User: The target is a bacterial DUF3307 domain-containing protein, or possibly one domain of it, and the binder is a nanobody.

Target sequence: MHWIYAHFIGDYIIQNDWMANNKKSSPWPAMVHALVYLIPFLFCPLTWWQILFIGLQHYIQDRSSFVHQFLLLKGSAKFASAPYAPWSLILTDNIFHILWIALVASSTGY

Starting nanobody: DVQLQASGGGSVQAGGSLRLSCVASQNIDDFYHLGWYRQVPGSQRERVALITLGLIEYAGSVEGRFTISRDNAKNSIYLQMNNLKPEDSAVYYCRAIGRGDYWGQGTQVTVSS

Co-folded model of the target and the binder:
């Protein structure tokens, strides 16, 4: 399975409202989400170190306000606000996860 | 460093059988992902059969004809190939993934019509 499919399965198919709404306020929902997010990645040709780095970055980003702060710092405050929010934040969040996975997986030939 | 030694390839006529073996230099329990891939010259390597955390998956083209297995005591994985077809002709590679990602050297399988 290509890792791009694993990302979307983990973030959209497996994630529920409890994980999505509580991961910034409590480490337990964020950790549960990060662990179940990794399940589809077991079917990708990745080392367990690569899977660990994917999960760790996903946890750290989901626990943080990094995505919102990034948009503010680069001068995209309108894009980070209504009516574009929350989908603007969701899109930017996905792009950072995808870029990190692409970097981590770059040594994998298949 | 992990070494994977693939063997058991050869020439057979269509309808024949071969058994491929892959011996690892360390305990195969250290790997969560074990499998066989094949490559025809000019094409990408394709998945043939995988064991992931005990779950077995086959490519649709080989399901029902090929059987992957493991023997932890011999640090080996096997591919039993029955009812071979000319389109099964390829170089077959074993792969083990755990802390690292390791490939065997490959073994040629040639099926004559």

Where do they meet?

Advisor: The site is a largely hydrophobic stretch where the target's Cys44 to Thr47 loop joins two helices. With each chain numbered sequentially, the binder's CDR1 Tyr32 lies against target Leu42 and hydrogen-bonds to the Leu46 backbone. In CDR2, Thr52 and Leu55 meet target Phe43, and Leu53 meets Leu42. In CDR3, Ile97 covers target Pro45 and Thr47, Gly98 forms a backbone-to-backbone hydrogen bond with Trp48, and Arg99 rests on Trp49. Framework Arg45 and Trp103 touch target Tyr110.

All structures and binding outcomes here are computed, not measured.

User: What does Ile97Gln + Arg99Lys do in CDR3?

Advisor: It ranks far worse than the starting sequence, which remains the parent. The old side chains contact target Pro45, Thr47 and Trp49, but the variant cannot be placed reliably. Polar glutamine may suit the proline ring poorly, though either substitution could be responsible.

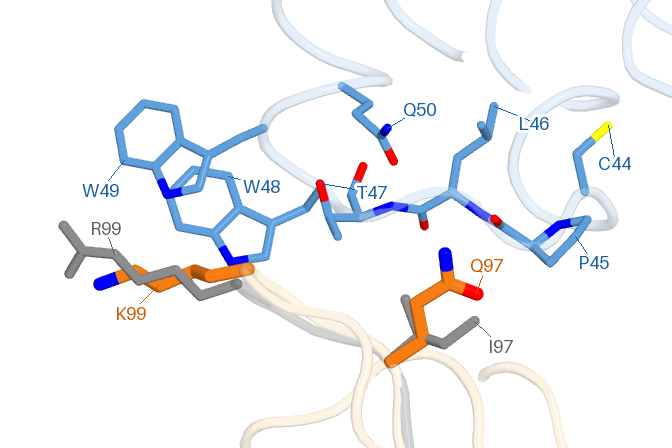
Ile97Gln + Arg99Lys overlaid on the parent's pose near target Pro45, Thr47 and Trp49, with old side chains gray, new ones orange and target residues blue. Only one of the repeated predictions is pictured each time, with dashes for its possible hydrogen bonds; the text follows the consensus of the predictions, so the two can differ.

User: And Tyr32Arg + Leu53Phe, in CDR1 and CDR2?

Advisor: The ranking is about the same, so the parent sequence stays. Arg32 keeps tyrosine's hydrogen bond to the target's Leu46 backbone and adds bonds to those of Leu42 and Cys44. Phe53 extends to target Phe43 and binder His33 joins the interface, but Leu55 loses Phe43. Gains and losses may cancel.

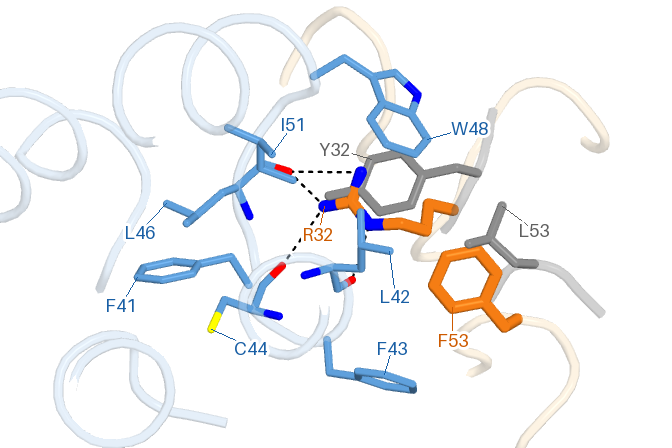
Tyr32Arg + Leu53Phe beside target Leu42, Phe43, Cys44 and Leu46.

User: What about Tyr32Phe + Gly100Asp?

Advisor: It is predicted to be tolerated, without gain, and is not kept. Lacking the hydroxyl, Phe32 gives up the bond to target Leu46 and settles against Thr47, Trp48 and Ile51. Binder His33 may compensate by bonding to the target backbone at Leu42 and Cys44. In CDR3, position 100 only grazes Thr47 either way.

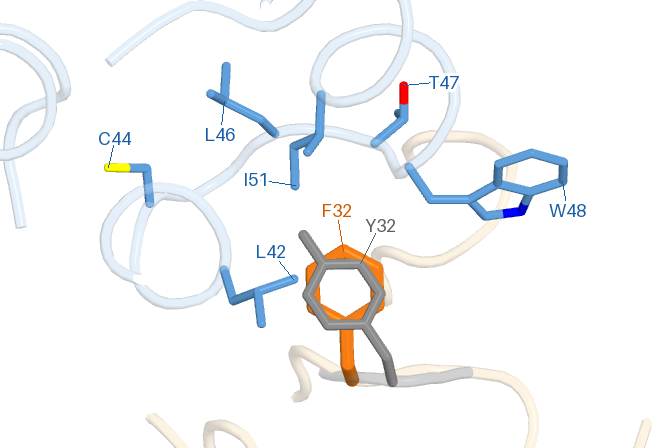
Tyr32Phe near target Thr47, Trp48 and Ile51.

User: How does Tyr32Arg + Arg99Phe fare?

Advisor: This is a far better predicted binder and becomes the parent sequence. Arg32 hydrogen-bonds to the target backbone at Leu42, Cys44 and Leu46, a role suited to a guanidinium group, whose donors can reach several carbonyls. Phe99 lies against both target Trp48 and Trp49, where arginine meets only Trp49. Binder His33, Leu53 and Ile97 also gain contact with Pro45, Phe43 and Leu46, respectively. Since Arg32 brings no gain alongside Phe53, the ring at 99 probably matters, but neither substitution is isolated.

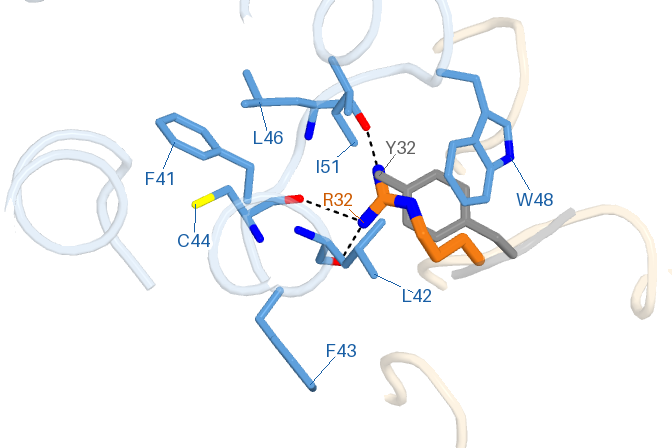
Tyr32Arg among target Leu42, Cys44, Leu46 and Trp48.

User: What happens with Arg32Glu + Arg95Gln?

Advisor: The pair is predicted to be severely damaging and is dropped. No dependable pose emerges. Glutamate cannot donate the hydrogen bonds that Arg32 makes to the target backbone. CDR3 Arg95 only brushes target Pro45, Thr108 and Tyr110 in the parent, but its loss may count too.

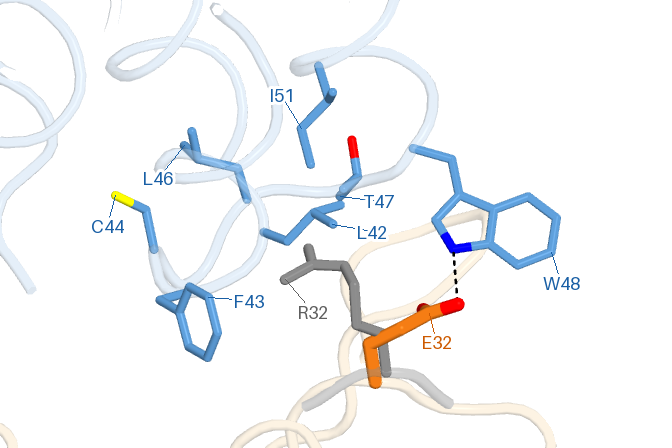
Arg32Glu with target Leu42, Cys44 and Leu46.

User: And Arg95Leu + Gly98Leu, both in CDR3?

Advisor: This variant ranks far worse, and its position on the target is uncertain. Leucine may crowd the spot where Gly98 bonds to target Trp48, or removing Arg95 may unsettle CDR3.

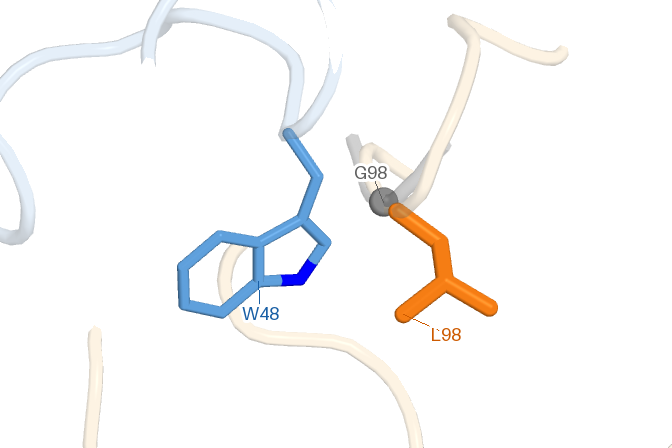
Gly98Leu beside target Trp48.

User: What does Arg32Ser + Leu53Asp do?

Advisor: It makes a much poorer predicted binder, with no trustworthy pose. Serine is probably too short to span the target backbone as Arg32 does, and aspartate brings a charge to where Leu53 meets the nonpolar Leu42 and Phe43.

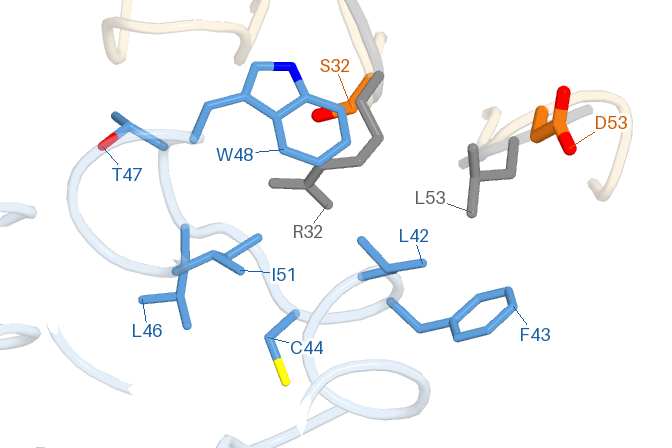
Arg32Ser + Leu53Asp overlaid on the parent's pose near target Leu42, Phe43 and Cys44.

User: How about Arg32Leu + Gly100Gln?

Advisor: It ranks level with the parent sequence, which is retained. Leu32 keeps contact with target Trp48 but loses arginine's hydrogen bonds, while Gln100 skims Thr47 and Trp49. Binder His33 now bonds to the target backbone at Leu42 and Cys44, which may explain why arginine is dispensable here.

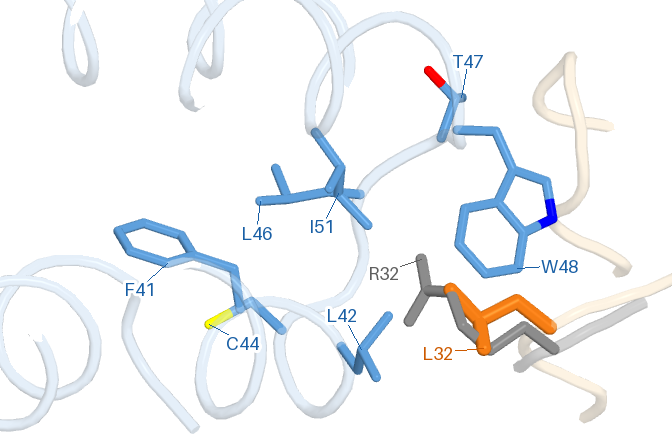
Arg32Leu near target Leu42, Leu46 and Trp48.

User: What is predicted for Thr52Tyr + Arg95Leu?

Advisor: A far worse ranking. Tyr52 touches target Phe43 as threonine does, while Leu95 loses Arg95's faint contacts. Binder Ile97 lets go of Leu46, and His33 gains Phe43 and Cys44. These shifts do not explain so large a drop, though tyrosine's bulk or a structural role for Arg95 might.

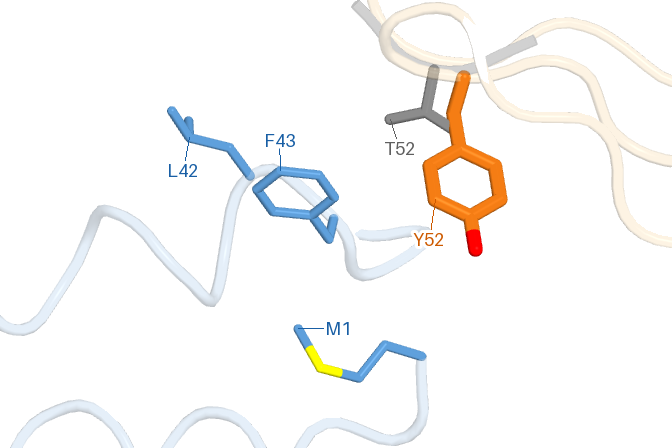
Thr52Tyr with target Met1, Leu42 and Phe43.

User: And Leu53Val + Leu55Ile in CDR2?

Advisor: Together they are predicted to be tolerated, but bring no advantage and are not carried forward. Position 53 still meets target Leu42 and Phe43, and 55 still meets Phe43. This patch seems to accept aliphatic side chains of different shapes.

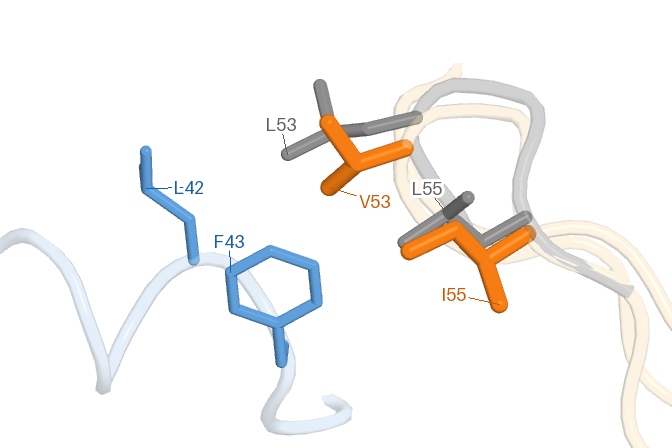
Leu53Val + Leu55Ile beside target Leu42 and Phe43.

User: What about Gly98Leu + Phe99Val?

Advisor: The variant is a far poorer predicted binder. Leu98 preserves the backbone bond to target Trp48, but Val99 reaches only Trp49, whereas phenylalanine covers both tryptophans. Reduced coverage or bulk at 98 could be the cause. A new bond from binder Arg95 to the target's Thr108 backbone does not rescue it.

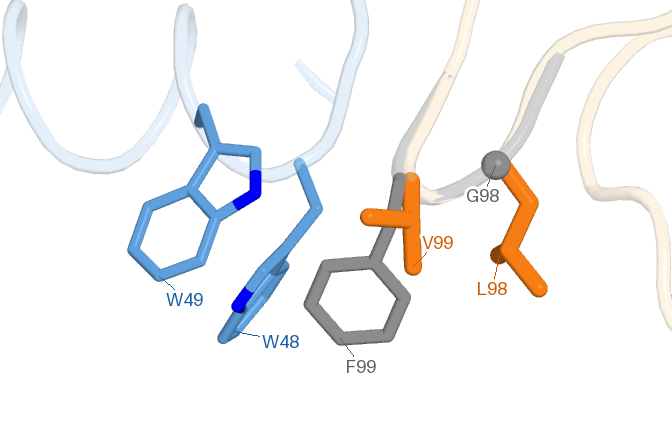
Gly98Leu + Phe99Val beside target Trp48 and Trp49.

User: How does Arg32Pro + Thr52Pro compare?

Advisor: It ranks worse. Pro32 touches target Trp48 without arginine's hydrogen bonds, and Pro52 still meets Phe43. Binder His33 bonds to the target backbone as in the tolerated Leu32 variant, so the cost may lie in proline constraining the binder's loops.

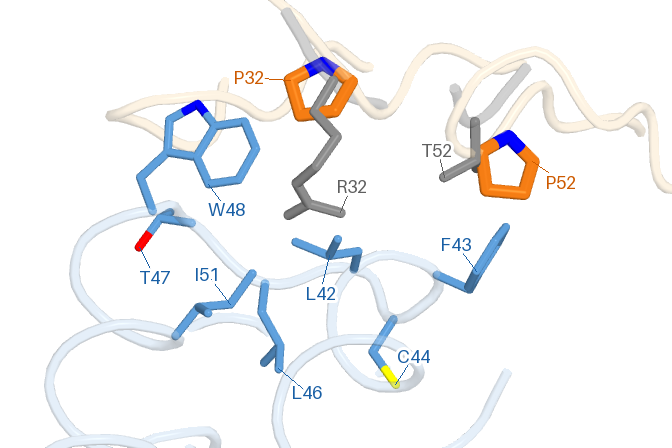
Arg32Pro + Thr52Pro near target Phe43 and Trp48.

User: And Arg95Gln + Ile97Thr?

Advisor: This is predicted to be highly damaging, and no reliable binding arrangement is found. The parent's Ile97 spans target Pro45, Leu46 and Thr47, which the smaller, more polar threonine may cover poorly. Arg95 is also replaced again, so the effects cannot be separated.

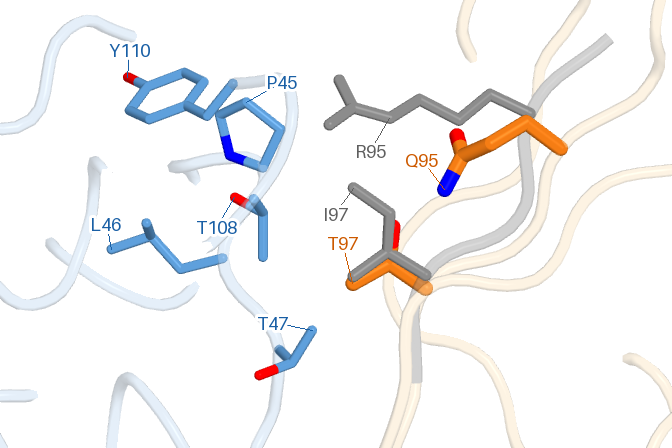
Arg95Gln + Ile97Thr with target Pro45, Thr47, Thr108 and Tyr110.

User: What does Ile97Pro + Gly98Asp do?

Advisor: It ranks far below the parent sequence. Of isoleucine's target contacts, Pro97 retains only Pro45. Asp98 keeps the backbone bond to Trp48, but binder Phe99 loses Trp49. Arg95 is intact here, suggesting that the fit of positions 97 and 98 matters in itself.

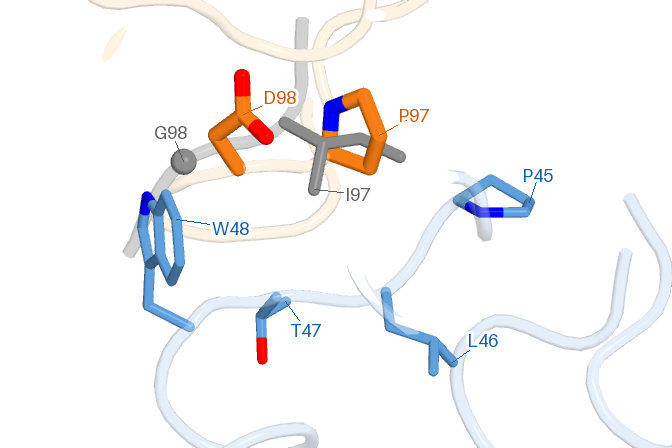
Ile97Pro + Gly98Asp along target Pro45, Leu46, Thr47 and Trp48.

User: What about Phe99Thr + Asp101Thr in CDR3?

Advisor: The result is a poorer predicted binder. Thr99 hardly reaches the target tryptophans that phenylalanine lies against, and position 101 stays marginal near Thr47 and Thr108. Losing the ring is the likelier cause, despite new bonds from binder Glu57 and Arg95 to the target backbone at Met1 and Thr108.

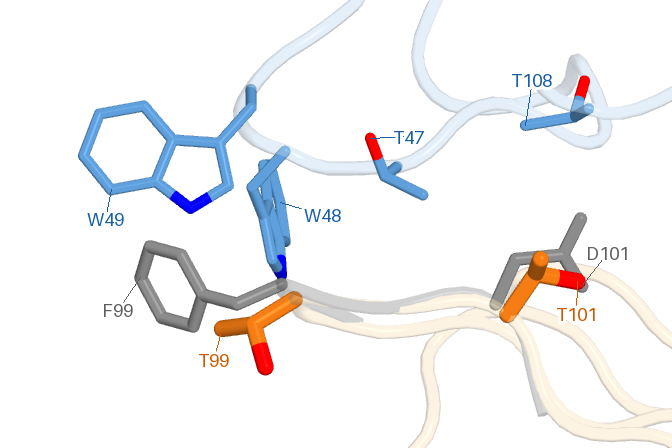
Phe99Thr + Asp101Thr near target Thr47, Trp48, Trp49 and Thr108.

User: How does Arg32Tyr + Gly100Ser fare?

Advisor: It ranks worse. Tyr32 bonds to the target backbone only at Leu46, and binder His33, Leu53 and Ile97 lose Pro45, Phe43 and Leu46, respectively. Ser100, like glycine, scarcely meets Thr47, so the return to tyrosine is the more plausible cause.

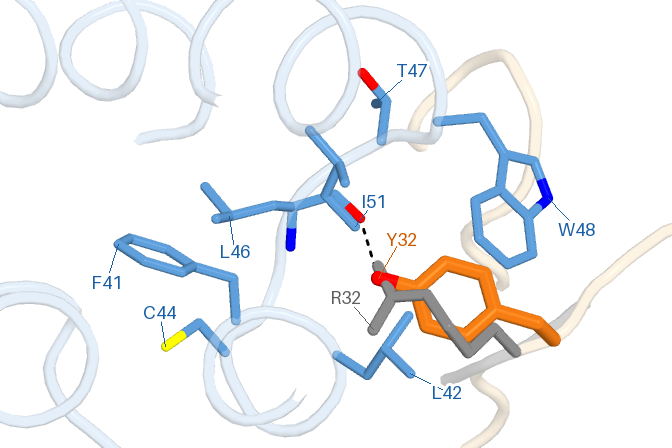
Arg32Tyr among target Leu42, Cys44, Leu46 and Trp48.

User: And Gly98Ala + Phe99Trp?

Advisor: Predicted binding is essentially unchanged, and the parent sequence stays. Ala98 maintains the backbone bond to target Trp48, and Trp99 covers Trp48 and Trp49 as phenylalanine does. There appears to be room for a methyl group at 98 and a larger ring at 99.

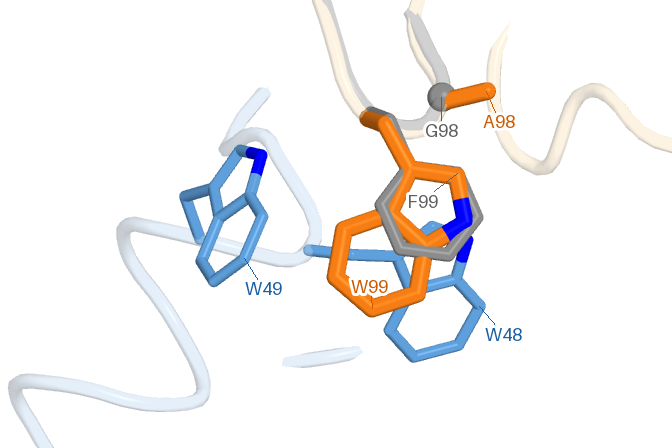
Gly98Ala + Phe99Trp beside target Trp48 and Trp49.

User: What does His33Phe + Phe99Trp do?

Advisor: It is predicted to be advantageous and becomes the parent sequence. In CDR1, Phe33 lies against target Cys44 as well as the Pro45 that histidine touches, and Trp99 keeps both tryptophans. Binder Arg95 gains a bond to the Thr108 backbone, while Ile97 loses Leu46. Trp99 brings no gain alongside Ala98, which points to the more hydrophobic ring at 33 without proving it.

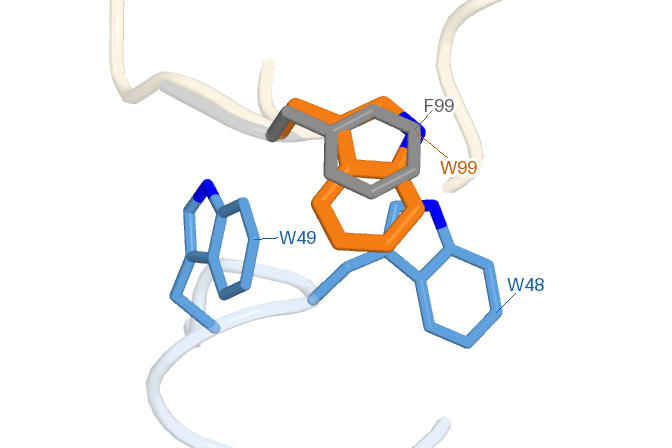
Phe99Trp beside target Trp48 and Trp49.

User: Which design ranks best overall?

Advisor: The one carrying Tyr32Arg + His33Phe + Arg99Trp. It is a far better predicted binder than the start, with a modelled interface of moderate confidence.

Its sequence: DVQLQASGGGSVQAGGSLRLSCVASQNIDDFRFLGWYRQVPGSQRERVALITLGLIEYAGSVEGRFTISRDNAKNSIYLQMNNLKPEDSAVYYCRAIGWGDYWGQGTQVTVSS

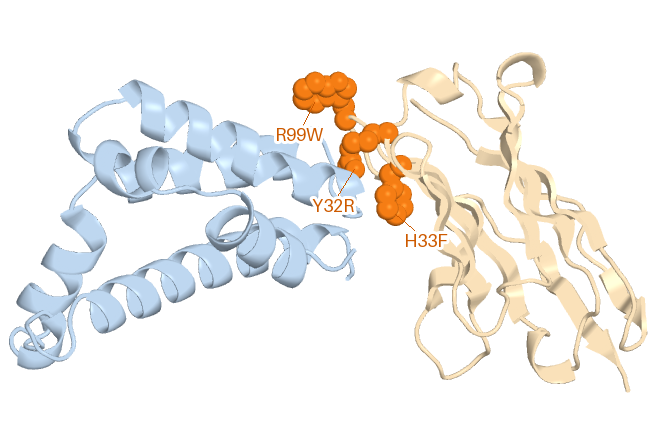
The whole final complex, with the target pale blue, the binder pale orange and side chains that differ from the start as orange spheres.

User: What does this target want from a binder?

Advisor: The predictions favor hydrophobic cover from target Leu42 to Trp49, combined with hydrogen bonds to that stretch's backbone. Because the substitutions come in pairs, preferences at single positions are inferences.

In CDR1, they favor arginine at 32 to bond to the backbone and phenylalanine at 33 over target Cys44 and Pro45. Leucine at 32 is tolerated when His33 is there to supply hydrogen bonds. In CDR2, they favor keeping Thr52, with nonpolar side chains at 53 and 55 against target Leu42 and Phe43.

In CDR3, they favor isoleucine at 97 over target Pro45 and Thr47, glycine or alanine at 98 where the backbones meet, and an aromatic ring at 99 across target Trp48 and Trp49. Arg95 is worth keeping despite its sparse contacts, since every variant replacing it ranks far worse. Position 100 seems more permissive.

The predictions disfavor variants with small side chains at 99, larger ones at 98, polar residues or proline at 97, aspartate at 53, tyrosine or proline at 52, or glutamate, serine or proline at 32.